Designing a minibinder against a putative pre-16S rRNA nuclease

The surface our binder covers is a largely hydrophobic helix face, with a strand alongside it and a cluster of positive charges at one end. It belongs to a putative pre-16S rRNA nuclease from Myxococcales. Every structure and effect you will meet comes from structure prediction, with no binding measured.

The target: MKTLALDMGSKRIGLAISDDAGTFAFPSGKLDRKGRKVDLESLATLVEEREVKRIVIGIPLHMNGRPGKGAEAAHAFAKDLSVATGISVDTIDERLTTVEAERALTATGRRAKKQREVIDSVAASIILSTYLSMQENLAERARASDPEESDS

The starting binder, 70 residues long: MSEEEILEEYAEEFIDLVKIVFRLFAEELRYQGGHHRNPRNIIRQMLYFIAYLAREQIKEAEEALRRLNQ

Structure prediction before any mutation:
């Protein structure tokens, strides 16, 4: 099932899209934020054009597992996006500390903008690959009644 | 700026982007590869992303060369 993942930021939304089978996560650029209504319309257009069948949004967590800044806003956006697109929008809790460390190391200047855009796209692909792995594990456990940790 | 200088600038930028991508995906391998993820899938995702970045970088370099020759 083709899945779109969003890495929600204040200025940009990082994008990653899976293959049709929902097996691999591919970075798919970013969306510059221009306000809630415009952002939702842009994402709805993308979903229709790319034939996306489900959406996942990463919910920021601190290292201790508590909700980070923006978690409530991300949940609210997920609800509005589901209404706007008419498709399922899931959320996953994600600790992206390595991504945040890379953002902090990004220099200012012309190359820094492109580096930040790449980091956002990778963040979205990590969210997507995490979600797809969780979905695969759930499906495998549902079919198999003998889960073996050492062999999977 | 000469053609060679443009190509060198885009090549240097690409190398910097690849280093960032490698560090992020290498950390995913160390952090998650034992329990929740297939390490082969993480490596494949990284290589696909690098290939994507290479394609985009080539397009941008070719466009810059076209503008130089205008």
């Amino acid at each position: 099932m083709k899945t779109l993942a969003l890495d929600m930021g204040s200025k940009r939304i990082g994008l990653a899209i899976s293959d049709d089978a929902g097996t691999f996560a591919f970075p798919s650029g970013k969306l510059d934020r221009k306000g809630r209504k415009v952002d939702l319309e842009s994402l709805a257009t993308l979903v229709e054009e790319r034939e996306v069948k489900r959406i996942v949004i990463g919910i920021p967590l601190h290292m201790n597992g508590r909700p980070g800044k923006g978690a409530e806003a991300a949940h609210a956006f997920a609800k509005d996006l589901s209404v706007a697109t008419g498709i399922s929008v899931d959320t996953i809790d994600e600790r992206l500390t390595t991504v945040e460390a890379e953002r902090a190391l990004t220099a200012t200047g012309r190359r820094a903008k492109k580096q930040r855009e790449v980091i956002d796209s990778v963040a979205a692909s990590i969210i997507l690959s995490t979600y797809l792995s969780m979905q695969e594990n759930l499906a495998e456990r549902a079919r198999a009644s003998d889960p073996e940790e050492s062999d999977s | 700026m000469s053609e060679e200088e443009i190509l060198e600038e885009y090549a240097e930028e690409f190398i910097d982007l690849v280093k960032i991508v490698f560090r992020l995906f290498a950390e995913e391998l160390r952090y998650q590869g034992g329990h929740h993820r297939n390490p082969r899938n993480i490596i494949r995702q990284m290589l696909y992303f690098i290939a994507y970045l290479a394609r985009e970088q080539i397009k941008e370099a070719e466009e810059a060369l076209r503008r130089l020759n205008q």

Two binder helices make most of the contact. From the first, L17, I20, L24 and F25 cover target V118, I119 and V122, while acidic residues pair with target R110, R111 and K114. From the second, R44, Y48 and F49 reach target F24, F26 and P27. Each mutant adds swaps to the binder that is best so far, the incumbent, and is compared with it.

1. We begin with D16Q, I20F, L24W and Y48V, which together are predicted to diminish binding sharply. Binder position 16 loses its salt bridge to target R111, the new rings at 20 and 24 find different partners, and the pose shifts. Crowding is plausible, but we cannot single out one swap.

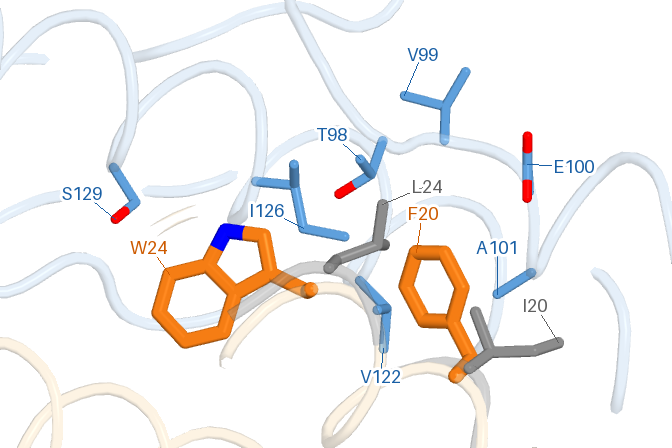
I20F and L24W near target A101, V122 and I126, with the old binder laid onto the new pose, old side chains gray, new ones orange and target residues blue. In every panel, a dashed line is a polar contact in that particular model; the description keeps to bonds found in a majority of the models.

2. With E27A, the modelled interface improves. The first-helix glutamate lay against target T98; alanine touches target E100, and binder I20 and R23 gain contact with target A104. Removing a negative charge near an acidic stretch may help. This mutant becomes the incumbent.

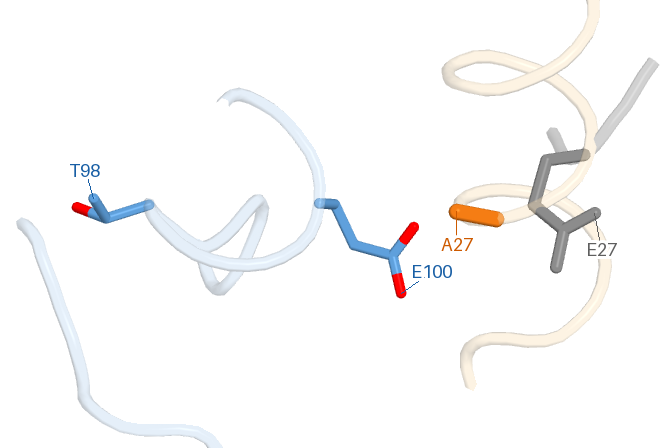
E27A with target T98 and E100.

3. I42L leaves predicted binding about the same. On the second helix, isoleucine has no steady partner and leucine only grazes target S129, so the position appears peripheral. We keep the incumbent.

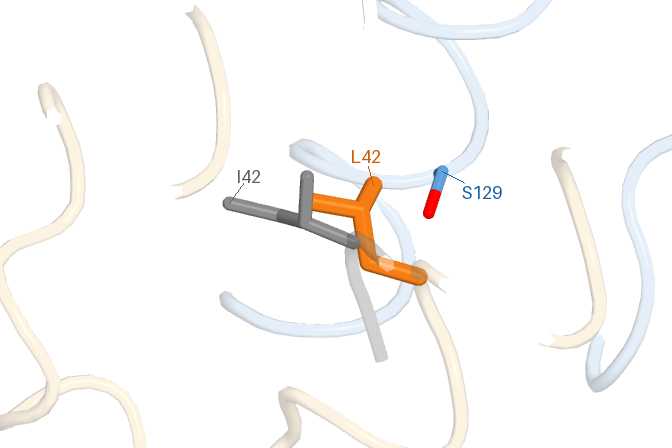
I42L beside target S129.

4. The mutant carrying E13F, A27V, E28Y and Y31L is predicted to bind far worse. Binder position 13 gives up its salt bridge to target K114, and 31 its hydrogen bond to target R95. Y28 sits on target S129 where glutamate touched I126, and the pose moves. Trading polar partners for hydrophobic contact may be the cost.

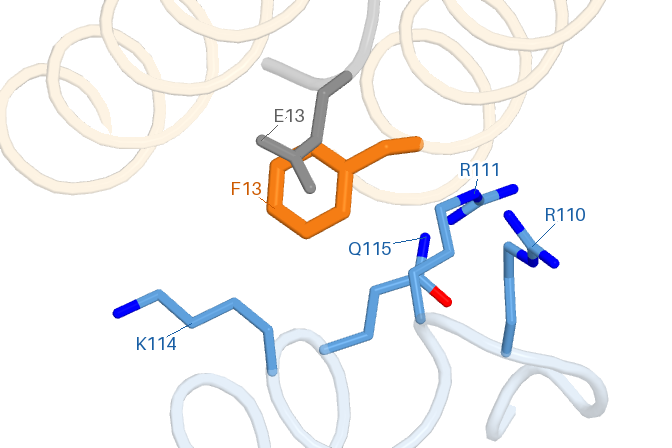
E13F with target R110, R111, K114 and Q115.

5. Y52W makes no real difference to the modelled interface. Either ring rests on target P27, so the larger one finds no new partner, and the incumbent stays.

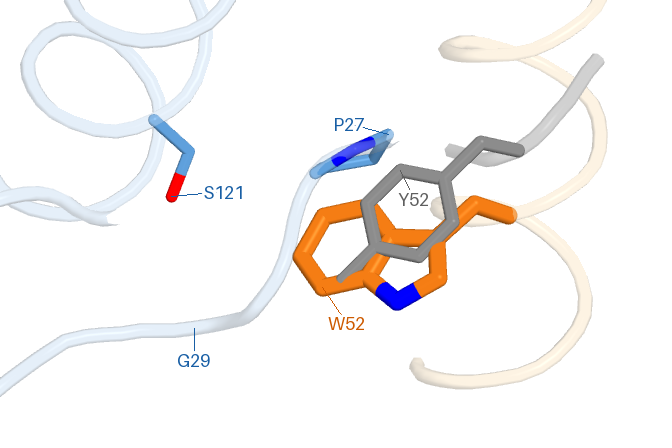
Y52W near target P27, G29 and S121.

6. F49V is predicted to diminish binding. The binder's phenylalanine spans target P27, V118, S121, V122 and S125, linking strand and helix. Valine reaches only P27 and V122, probably leaving that space underfilled.

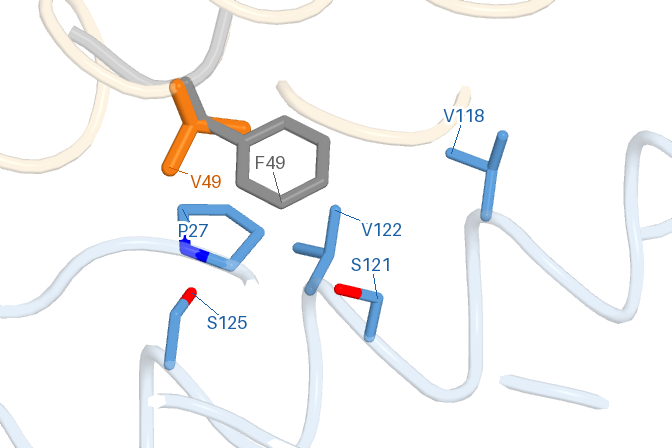
F49V among target P27, V118, S121, V122 and S125.

7. With L24Y, the modelled interface deteriorates badly. The binder's leucine fits against target E100, I119 and V122. Tyrosine keeps V122 but moves toward target I126, and the pose shifts. The ring seems too bulky here, as tryptophan may have been in mutant 1.

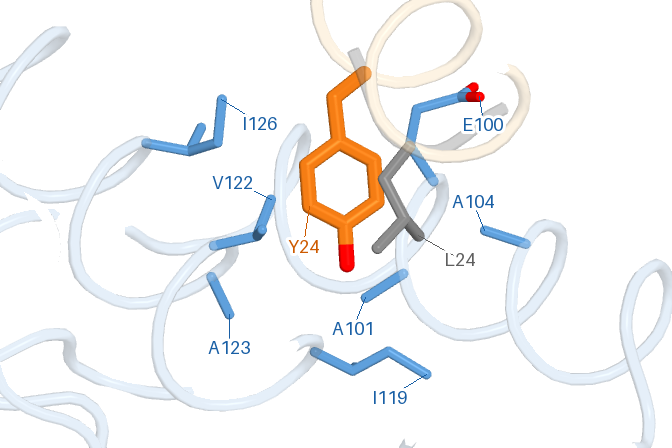
L24Y with target E100, I119, V122 and I126.

8. Next come R30E, N41R, I42L and Y52W, and this mutant is predicted to bind better. Where asparagine only brushed target S133, arginine packs against it, hydrogen-bonds to the backbone of target G22 and T23, and forms a salt bridge with target E136. Binder position 30 has no steady contact either way, and the other two swaps were neutral alone. Arginine is thus the likeliest contributor, though it is not isolated. All four swaps enter the incumbent.

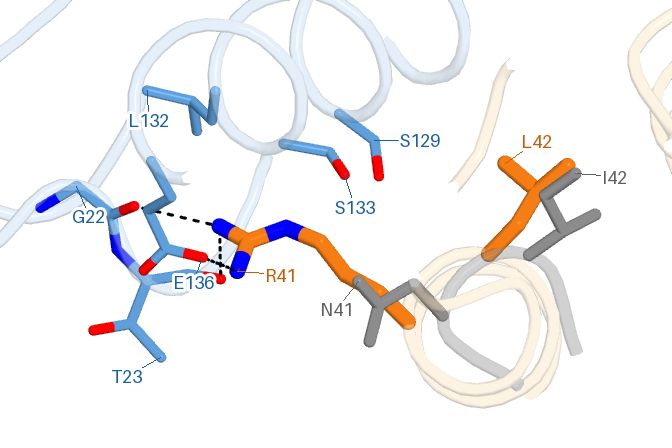
N41R and I42L with target G22, T23, S129, S133 and E136.

9. E9D, E28Q, R37K and R41S together are predicted to diminish binding. Binder D9 adds a salt bridge to target R111, while positions 28 and 37 change little. Serine at 41, however, is too short for arginine's hydrogen bonds and salt bridge, which may explain the decline.

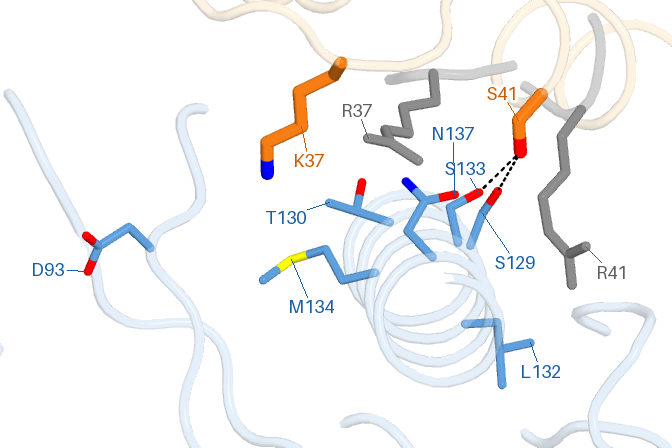
R41S and R37K near target S129, S133 and N137.

10. The modelled interface deteriorates with R41K, R44H, Q45L and F49V. Binder K41 keeps only the salt bridge to target E136, H44 stays on target F24, and L45 cannot make glutamine's hydrogen bond to the target A25 backbone. V49 touches only target P27, and since that swap was costly alone, it could account for much of this.

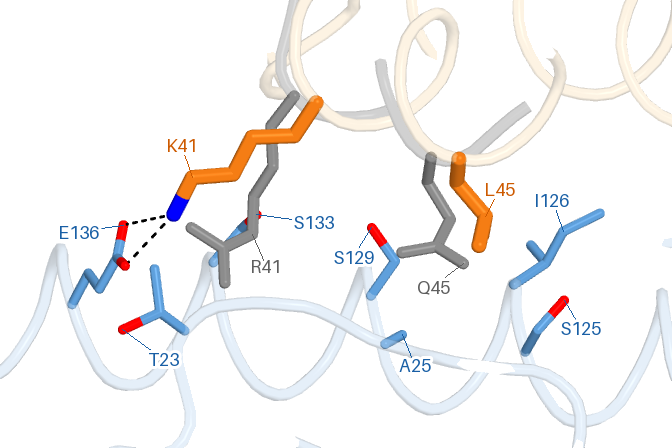
R41K and Q45L near target T23, A25, S125 and E136.

11. V21K is predicted to bind far worse. The binder's valine sat against target V122; with lysine, the model cannot place the binder reliably, so we have no new contacts to read. Burying a long, charged side chain against a hydrophobic surface is the probable difficulty.

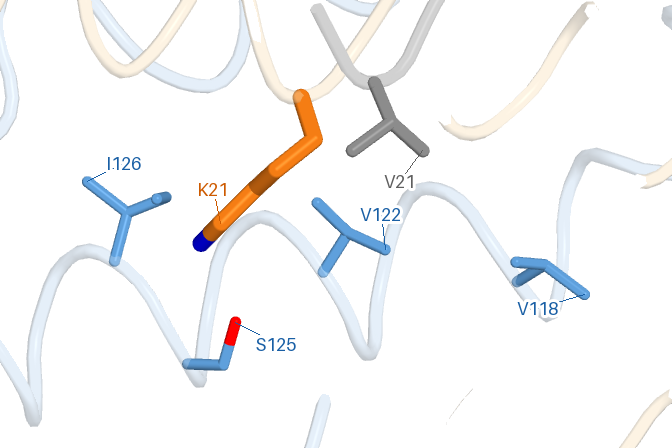
V21K with target V118, V122, S125 and I126.

12. Combining E13L, I20L, R44P and F49N is predicted to diminish binding greatly. Binder L13 lies against target R111 and K114, but L20 loses target A104. N49 hydrogen-bonds to target S125 while abandoning V118, S121 and V122. Proline barely reaches target F24 and may also distort the binder's second helix, so we have several suspects.

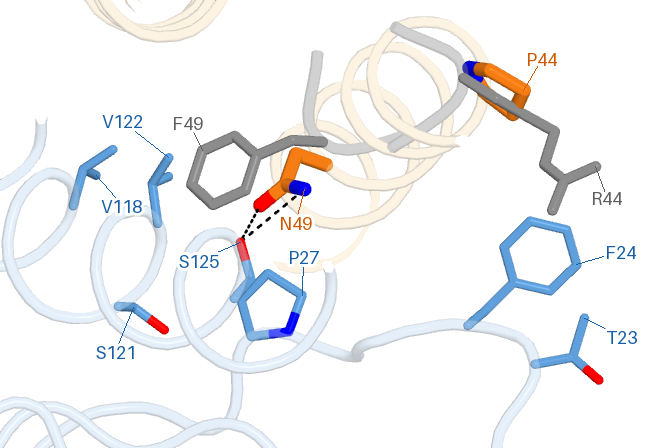
F49N and R44P with target F24, P27, V122 and S125.

13. After R37Q, predicted binding is essentially unchanged. This binder loop position has no steady contact in the incumbent, and glutamine merely skims target S133, M134 and N137. We leave the swap behind.

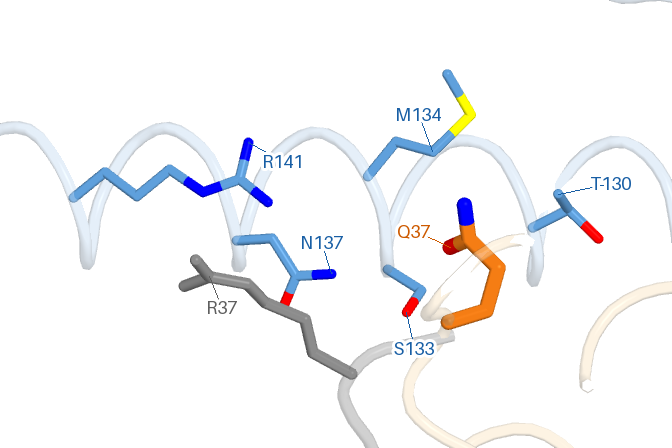
R37Q near target S133, M134 and N137.

14. With E28L, R41L, Q45I and Y48I, the modelled interface deteriorates steeply. Binder L28 stays on target I126, but L41 replaces a polar network with packing on target T23 and F24. I45 loses the hydrogen bond to target A25, and I48 gives up target F24 for a faint touch on F26. These aliphatic side chains seem a poor match for the strand's edge as a group.

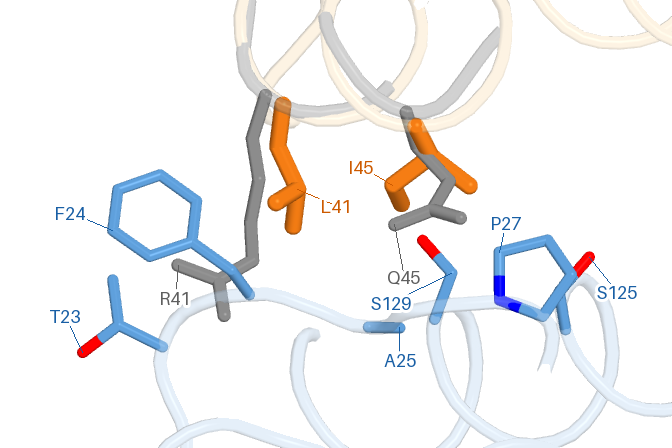
R41L and Q45I near target T23, F24, A25 and S129, with the old binder laid onto the new pose.

15. E12D, R37P, R41K and F49M leave the modelled interface about level. Binder D12 still just grazes target R111, while P37 gains contacts with target T130, S133 and M134. K41 retains bonds to target G22 and E136, and M49 covers most of phenylalanine's footprint. These may be adequate substitutes, or gains may offset losses. The incumbent stands.

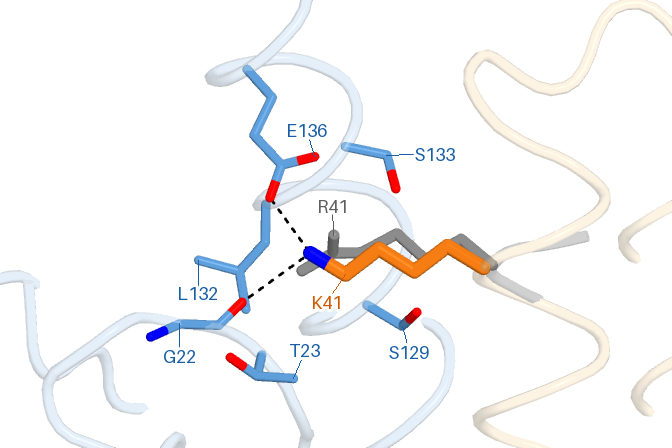
R41K with target G22, T23 and E136.

16. F49T is predicted to bind worse. Threonine makes only glancing contact with target P27, V122 and S125, where the ring packed firmly. As with valine, a short side chain apparently cannot fill this space.

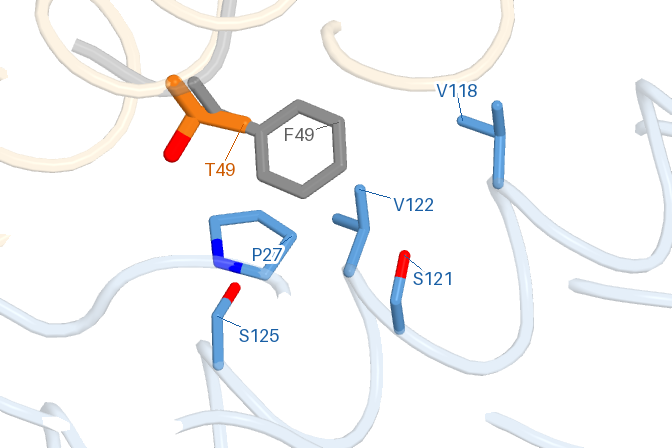
F49T among target P27, V118, S121, V122 and S125.

17. Q45A is predicted to boost binding. Glutamine hydrogen-bonded to the target A25 backbone and packed on A25 and S129; alanine hardly touches either, and binder R41 loses its bond to target G22. The contacts do not explain the gain, though a small residue may ease a tight fit. This mutant becomes the incumbent.

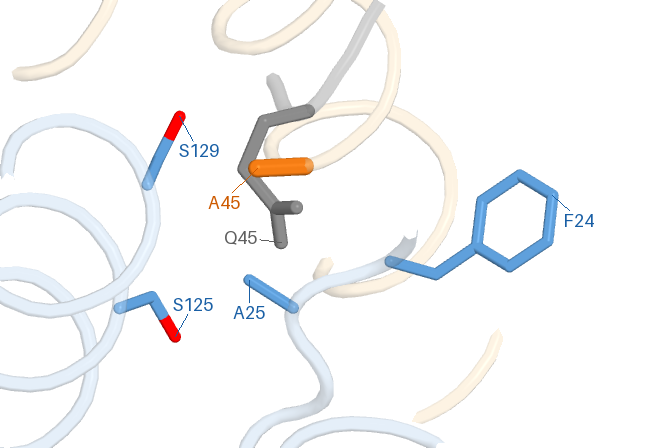
Q45A with target F24, A25, S125 and S129.

That last incumbent is our best design overall. It carries E27A, R30E, N41R, I42L, Q45A and Y52W, and is predicted to bind far better than the start, with a confidently modelled interface.

The final binder: MSEEEILEEYAEEFIDLVKIVFRLFAAELEYQGGHHRNPRRLIRAMLYFIAWLAREQIKEAEEALRRLNQ

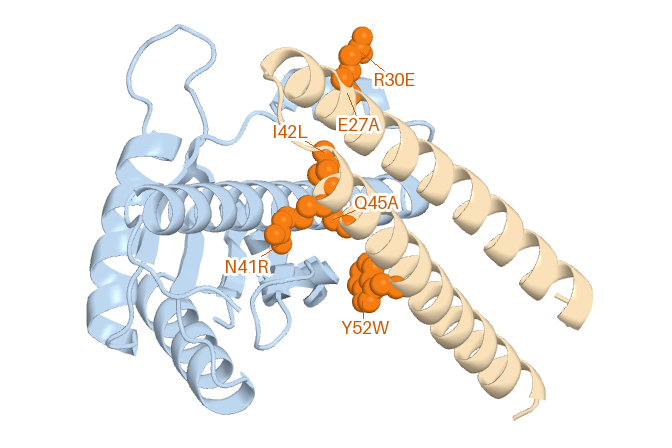
The whole final complex, with the target pale blue, the binder pale orange and side chains that differ from the start as orange spheres.

So what does this target want? The predictions favor a hydrophobic core over target V118, I119, V122 and I126, supplied by binder L17, I20, V21, L24 and F25. They favor a large nonpolar side chain at binder 49, between target P27 and V122: phenylalanine, or possibly methionine. At binder 41, a long positive side chain appears suited to the region around target T23 and S133, and alanine is preferred to the starting residues at binder 27 and 45. Around the rim, the best model keeps binder Y48 and W52 on the target strand, and binder E13 and E60 paired with target K114, although their individual value is not established.

The predictions argue against lysine at binder 21, a bulky ring at 24 and short side chains at 49. More tentatively, they discourage replacing several polar rim residues with hydrophobic ones at once.